# Shaping a nanobody against a DUF7718 domain-containing protein

The surface at issue in this study was a stretch of beta strands and neighboring loops on the target, a bacterial DUF7718 domain-containing protein. The binder was a 115-residue nanobody (VHH). All structures and binding changes described here were computed, and none was checked by measurement.

Target sequence: MRKKKRKQKSRVNSDKRLTQYNLSTNNRITYVYEHLPNKNTTEIICVSLDIKIIDDWVTIIYYDSHHSGILHRHTRIAYNDDADIVDYDRVKRKGTWNKLLHWAIEDIKNNYLWYKRKFLRLNKPLLKDIEVEEY

Starting nanobody: QVQLQESGGGLVQAGGSLRLSCAVSGISANEYYFYWYRQAPGKQRELVAIILFGGAKNYADSAKGRFTISRDNTKNTVYLQMDNLKPEDTAVYYCNALSTSGNYWGQGTQVTVSS

Computed backbone of the complex, before any changes:
Amino acid sequence: MRKKKRKQKSRVNSDKRLTQYNLSTNNRITYVYEHLPNKNTTEIICVSLDIKIIDDWVTIIYYDSHHSGILHRHTRIAYNDDADIVDYDRVKRKGTWNKLLHWAIEDIKNNYLWYKRKFLRLNKPLLKDIEVEEY
Amino acid sequence: QVQLQESGGGLVQAGGSLRLSCAVSGISANEYYFYWYRQAPGKQRELVAIILFGGAKNYADSAKGRFTISRDNTKNTVYLQMDNLKPEDTAVYYCNALSTSGNYWGQGTQVTVSS
Repeated sequence: MRKKKRKQKSRVNSDKRLTQYNLSTNNRITYVYEHLPNKNTTEIICVSLDIKIIDDWVTIIYYDSHHSGILHRHTRIAYNDDADIVDYDRVKRKGTWNKLLHWAIEDIKNNYLWYKRKFLRLNKPLLKDIEVEEY
Repeated sequence: QVQLQESGGGLVQAGGSLRLSCAVSGISANEYYFYWYRQAPGKQRELVAIILFGGAKNYADSAKGRFTISRDNTKNTVYLQMDNLKPEDTAVYYCNALSTSGNYWGQGTQVTVSS
């Protein structure tokens, strides 16, 4: 369109809200959502679990609603590529967006060690010589 | 000073390919979530692709299978590879970086796909 578009002082913090904190020393949760003026939330951008491997944070689980308005979960399969499993089952489907967001956050907070252990087990051949702290 | 500079846009025939780059300075690309958005004239800005920590990726339905987001931490650059382009992909494409430390937008790069 036009160059004038750039003079918008408040666009930096427009629609997205982000929270990130450690669940334990080597495990953290991040959640990002868009806030609509007339509703509390509209789309869940991500609710993710990161685990620390060596000096890097690796996202192993994340939820999003992906424009369709249906919350779903991505489970990373492999440490060395992008492969994941998309799961619509066992994911809350009914309720307000705030309830769905809360549910996804609580799922990660309550289950992150189970997700982590599963990921590490699936990748044992690649990670067998690497110390990955549980907490 | 944080800057996100998109490049690689231009005019391309339908079925063609383009690679957009988002050169990042003032922050480390591996410490931010990165997004590509696009906005066609008279339309709302829409999400195209996301890259998370450790390389996890997600795409809008309109981009899935045709577009690939990636990050090269040694060049501090985020890319959007766009294949099999269609006229409806015509838009200004924006790079966006998000973390607890900030939310930064690039100025955009024009992509025009002719039939």

Residues are numbered sequentially along each chain, not by an antibody convention. Every substitution was made in the nanobody, and each variant was built on and compared with the incumbent, the best design up to that point. The first incumbent was the starting nanobody, which could not be placed reliably on the target.

## 1. G55E

The G55E variant's predicted binding to the target paralleled the incumbent's. This substitution put a negatively charged side chain in CDR2, where glycine had offered none. Neither sequence settled into a trustworthy binding mode, so there were no contacts to compare. The starting design stayed in place.

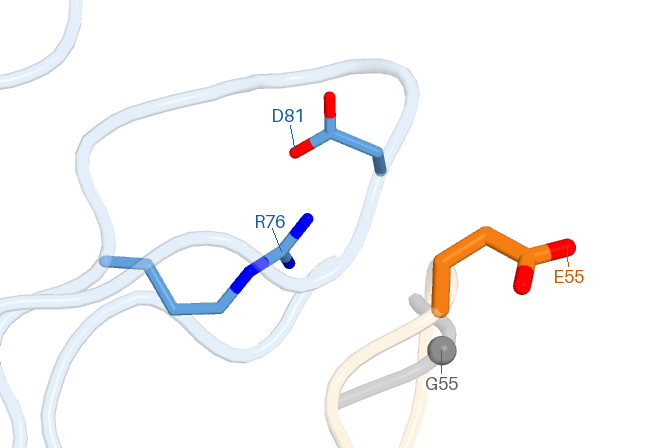
G55E is shown near target R76 and D81, with the old residue in gray, the new one in orange and the target's residues in blue. In every panel, a dashed line is a polar contact in that particular model; a bond that most other predictions lack is treated as absent in the text.

## 2. G54S

The computed verdict on G54S, also in CDR2, was reduced binding. Glycine can adopt backbone angles that other residues resist, so even a small serine may have strained the loop. That is only an inference, because the nanobody's placement was uncertain both before and after. G54 was retained.

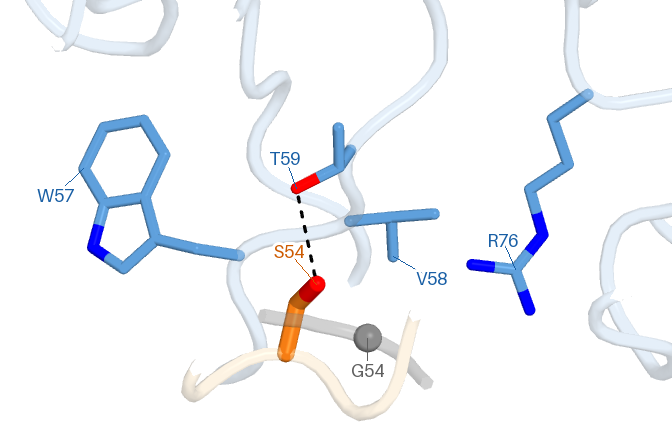
G54S is shown with target W57, V58, T59 and R76.

## 3. Y35K, L98V and T100R

Y35K, L98V and T100R were evaluated together for their effect on binding, and the predicted call was unfavorable. Lysine replaced an aromatic ring in CDR1, while CDR3 received a shorter hydrophobic side chain and an arginine. The added positive charge came with no dependable interface, and the loss could not be assigned to any one substitution. All three were discarded.

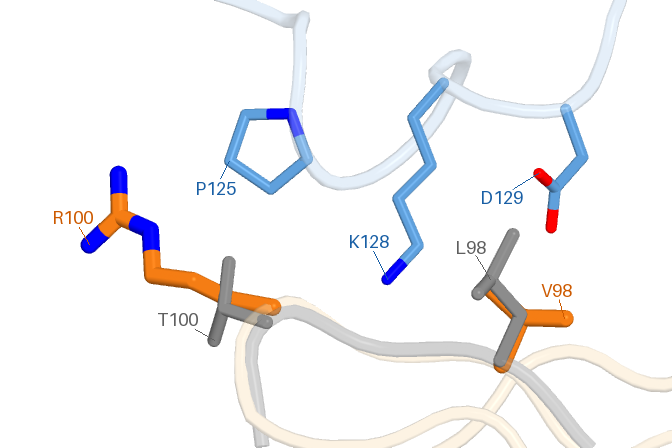
L98V and T100R are shown near target P125, K128 and D129, with the old binder laid onto the new pose.

## 4. T100W

The T100W variant was one to drop, as it was predicted to bind the target worse. Tryptophan offers far more nonpolar surface than threonine, but that helps only where there is room to bury it. With no credible complex for either sequence, the reason this CDR3 change hurt remained unknown.

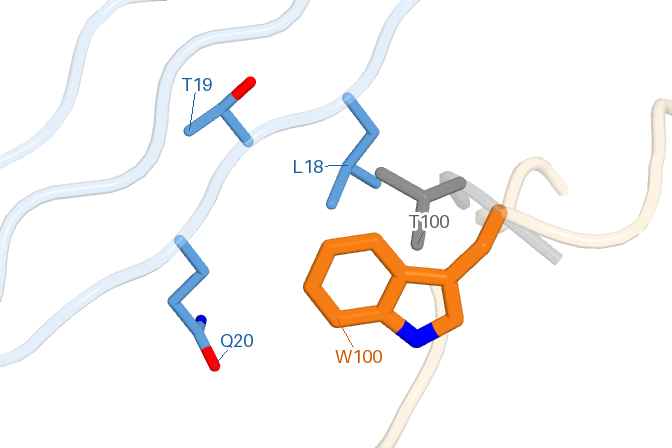
T100W is shown near target L18, T19 and Q20, with the old binder superimposed on the new pose.

## 5. F53E, G54D and N103A

The model suggested that F53E, G54D and N103A left affinity for the target lower than before. CDR2 lost a ring and a flexible glycine in exchange for adjacent acids, and CDR3 lost an amide. The binding mode was still unresolved, so contacts could not explain the decline. None of the three was kept.

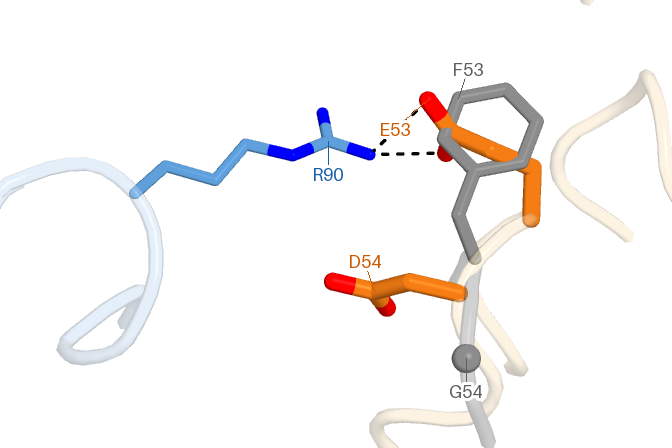
F53E and G54D are shown near target R90, with the old binder laid onto the new pose.

## 6. A56M, L98K and S99I

Against the target, the variant carrying A56M, L98K and S99I was predicted to perform worse than the incumbent. It enlarged a small CDR2 side chain and reversed the pattern of a CDR3 pair, making position 98 charged and position 99 hydrophobic. No reliable interface emerged to show which change mattered, and the starting sequence was retained.

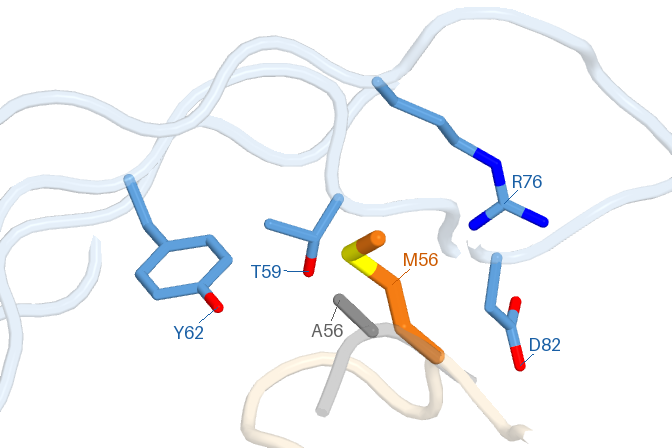
A56M is shown with target T59, Y62, R76 and D82.

## 7. Y33K

The Y33K variant's modelled binding underperformed the incumbent's. Because this CDR1 substitution came alone, it showed that tyrosine was preferred to lysine here. A flexible, charged chain is a poor stand-in for a broad ring, although the uncertain placement of both designs left the actual cause open. Y33 stayed.

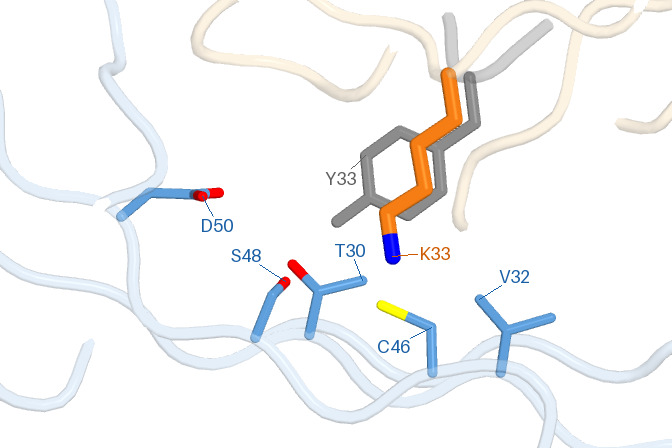
Y33K is shown with target T30, V32, C46, S48 and D50.

## 8. L52S, F53Y and L98D

The predicted verdict on L52S, F53Y and L98D was reduced binding. Each made the nanobody more polar: CDR2 lost a leucine and gained a hydroxyl on its ring, and a CDR3 leucine became an acid. Giving up hydrophobic surface may have been costly, but there were no trustworthy contacts to test that idea. The variant was set aside.

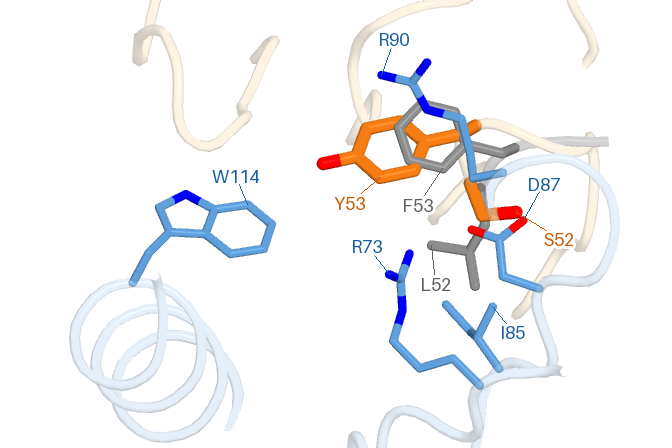
F53Y and L52S are shown near target R73, I85, D87, R90 and W114, with the old binder superimposed on the new pose.

## 9. Y35F, L52M and S99P

Y35F, L52M and S99P were evaluated together, and the computed call on binding was strongly favorable. For the first time, the nanobody took up a well-defined position on the target. In CDR1, F35 lay against target K16 and I45. In CDR2, M52 rested on target C46 and Y62. In CDR3, P99 only grazed target L18.

All of these target residues belong to strands. Removing the tyrosine hydroxyl may have suited the ring to the hydrocarbon parts of the target's lysine and isoleucine, while unbranched methionine may have adapted to the surface better than leucine. This variant could not apportion the credit. It became the incumbent, with all three substitutions.

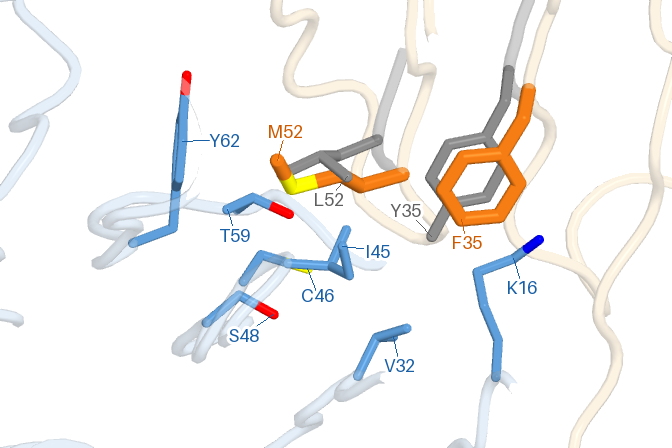
L52M and Y35F are shown with target K16, V32, I45, C46, S48, T59 and Y62.

## 10. P99S

The P99S variant was a keeper, predicted to bind the target better. Restoring the original serine changed little locally, since it brushed target L18 as lightly as proline had. The new contacts appeared in CDR2, where binder F53 settled against target D50 and binder G54 formed a backbone-to-backbone hydrogen bond with target W57.

Releasing proline's constraint on CDR3 may have let the whole nanobody seat itself better. The reversion also showed that the previous gain had not needed proline. The new incumbent differed from the start only by Y35F and L52M.

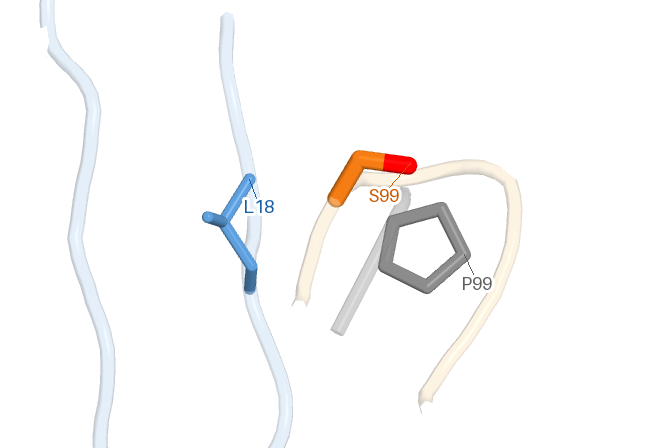
P99S is shown beside target L18.

## 11. F53S, G54E and N103Q

The model suggested that F53S, G54E and N103Q left affinity far lower than before. Binder F53 had covered target D50, W57 and V58, with its backbone hydrogen-bonded to target T59. Serine kept none of this and made only slight contact with target R28.

Binder G54 had made backbone hydrogen bonds to target W57 and R76. Glutamate instead formed a salt bridge with target R28 and lay against target W57 and D50, which brought like charges together. In CDR3, Q103 hydrogen-bonded to target K16, which N103 had merely skimmed.

Elsewhere, binder N58 gained a hydrogen bond to target H66, but binder Y33 lost its contacts with target C46 and S48, and binder M52 came away from target T59. The new polar pairings apparently could not repay the lost packing and backbone bonds, though no substitution could be blamed alone. The incumbent stood.

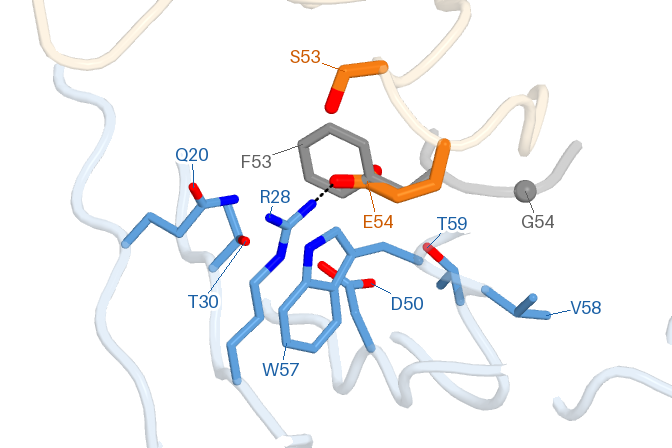
G54E and F53S are shown with target Q20, R28, T30, D50, W57, V58 and T59.

## 12. G55Y

Against the target, the G55Y variant was predicted to perform better than the incumbent. Glycine had made only glancing contact with target R76 and D82, whereas tyrosine reached across Y79, N80 and D81 in a target loop. Its ring probably supplied useful contact area, and its hydroxyl would be compatible with such polar surroundings.

The rest of the interface adjusted. Binder N30 gained a hydrogen bond to target D56, binder F53 met target T30, and binder A56 met target Y62. In exchange, binder F53 left target W57, and binder G54 gave up its bonds to target W57 and R76. G55Y was carried forward.

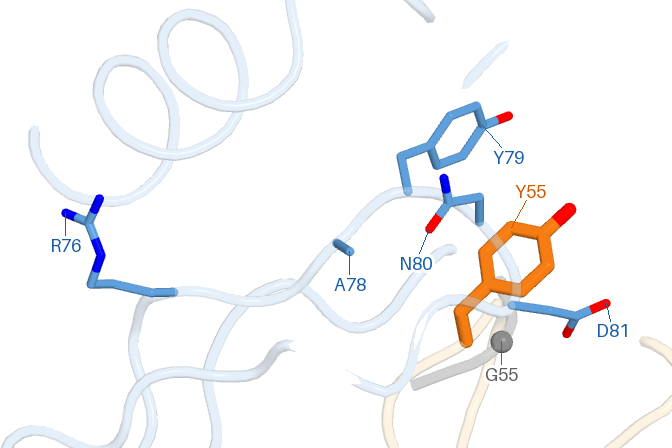
G55Y is shown with target R76, A78, Y79, N80 and D81.

## 13. F35Q

The F35Q variant's predicted binding underperformed the incumbent's. Phenylalanine had rested firmly on target K16, while glutamine only brushed target K16 and I45. Binder W105 picked up a contact with target N13, but binder F53 lost its hold on target T30. A flexible amide seemed unable to replace the flat, nonpolar face of the ring, so F35 was retained.

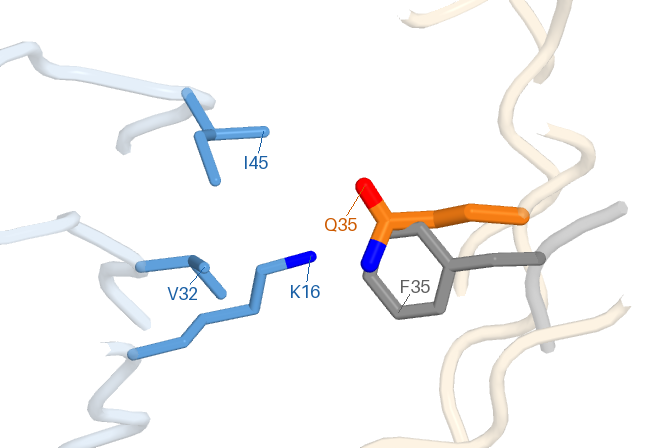
F35Q is shown with target K16, V32 and I45.

## 14. F35D

The computed verdict on F35D was reduced binding. Aspartate replaced the ring's packing against target K16 with a salt bridge to the same lysine. Binder M52 gained contact with target C46, but binder Y33 lost its contact with target T30 and its hydrogen bond to target S48, and binder F53 withdrew from target D50.

Charged groups must shed water to pair at an interface, so a salt bridge is not automatically a gain. Together with the glutamine result, this suggested that position 35 served best by covering the lysine's hydrocarbon stem. The incumbent was unchanged.

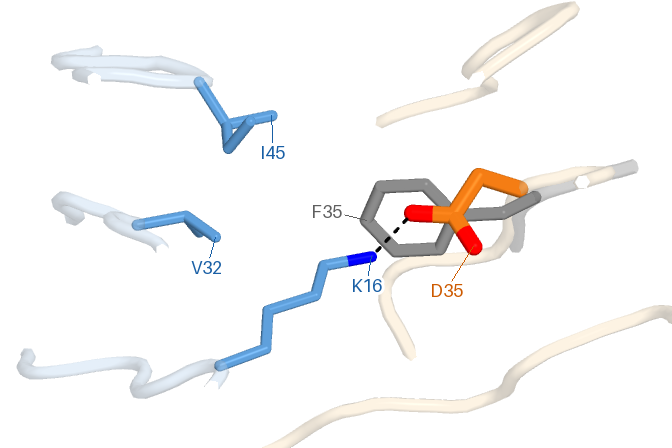
F35D is shown with target K16, V32 and I45.

## 15. Y33Q, N58K and T100L

Y33Q, N58K and T100L were evaluated together, and the predicted call on binding was neutral. Binder Y33 had spread over target L18, T30, V32 and C46 and hydrogen-bonded to target S48. Glutamine touched that patch only lightly and lacked the bond.

In CDR2, K58 kept the packing against target Y62 but lost the hydrogen bond N58 had made to it. It added a salt bridge and packing with target D64, plus a hydrogen bond to the backbone of target I45. In CDR3, L100 contacted target L18 and Q20, as threonine had. Binder M52 gained target C46, while binder F53 lost target D50.

Gains at position 58 may have offset losses at position 33, but neither was tested alone. The incumbent was retained.

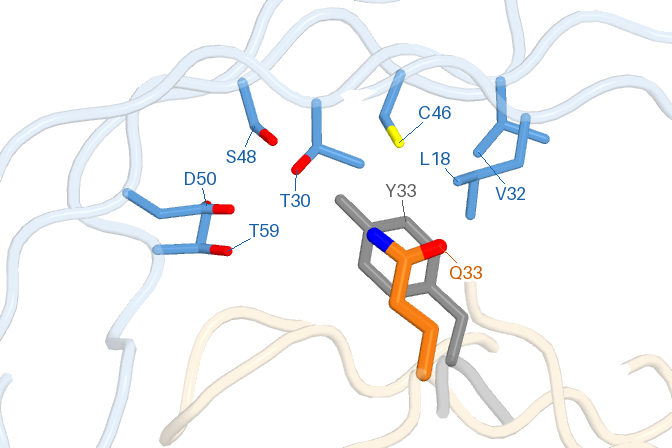
Y33Q is shown with target L18, T30, V32, C46, S48, D50 and T59.

## What this target wants from a binder

The best design came from variant 12 and carried Y35F, L52M and G55Y. Its interface was modelled with confidence, and its predicted binding was far better than that of the start.

Final nanobody: QVQLQESGGGLVQAGGSLRLSCAVSGISANEYYFFWYRQAPGKQRELVAIIMFGYAKNYADSAKGRFTISRDNTKNTVYLQMDNLKPEDTAVYYCNALSTSGNYWGQGTQVTVSS

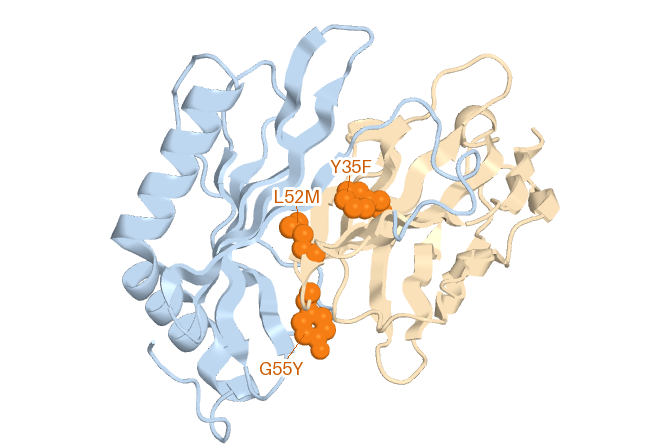
The whole final complex is shown with the target in pale blue, the binder in pale orange and the side chains that differ from the start as orange spheres.

The predictions favored aromatic and hydrophobic side chains laid across the target's strands. Binder Y33 covered target L18, T30, V32 and C46 and bonded to target S48, while binder L98 and T100 extended the coverage around target L18. Target K16 was held by nonpolar contact from binder F35 and L98, with hydrogen bonds from binder N96 and framework residue Y37.

In CDR2, the predictions favored flexible, nonpolar M52 against target T59 and Y62, although its benefit was never separated from that of F35. Binder F53 combined ring packing with backbone bonds to target T59, and aromatic Y55 reached the target loop from Y79 to D81. Polar support came from binder K57 pairing with target D81, binder N58 with target Y62, and binder N30 with target D56.

The predictions argued against glutamine or aspartate at binder position 35, lysine at 33 and proline at 99. Tryptophan at 100 fared worse on the starting design, and every variant that replaced G54, F53 or L98 lost ground, though mostly alongside other substitutions. Above all, they favored keeping broad packing and backbone hydrogen bonds over trading them for a new salt bridge.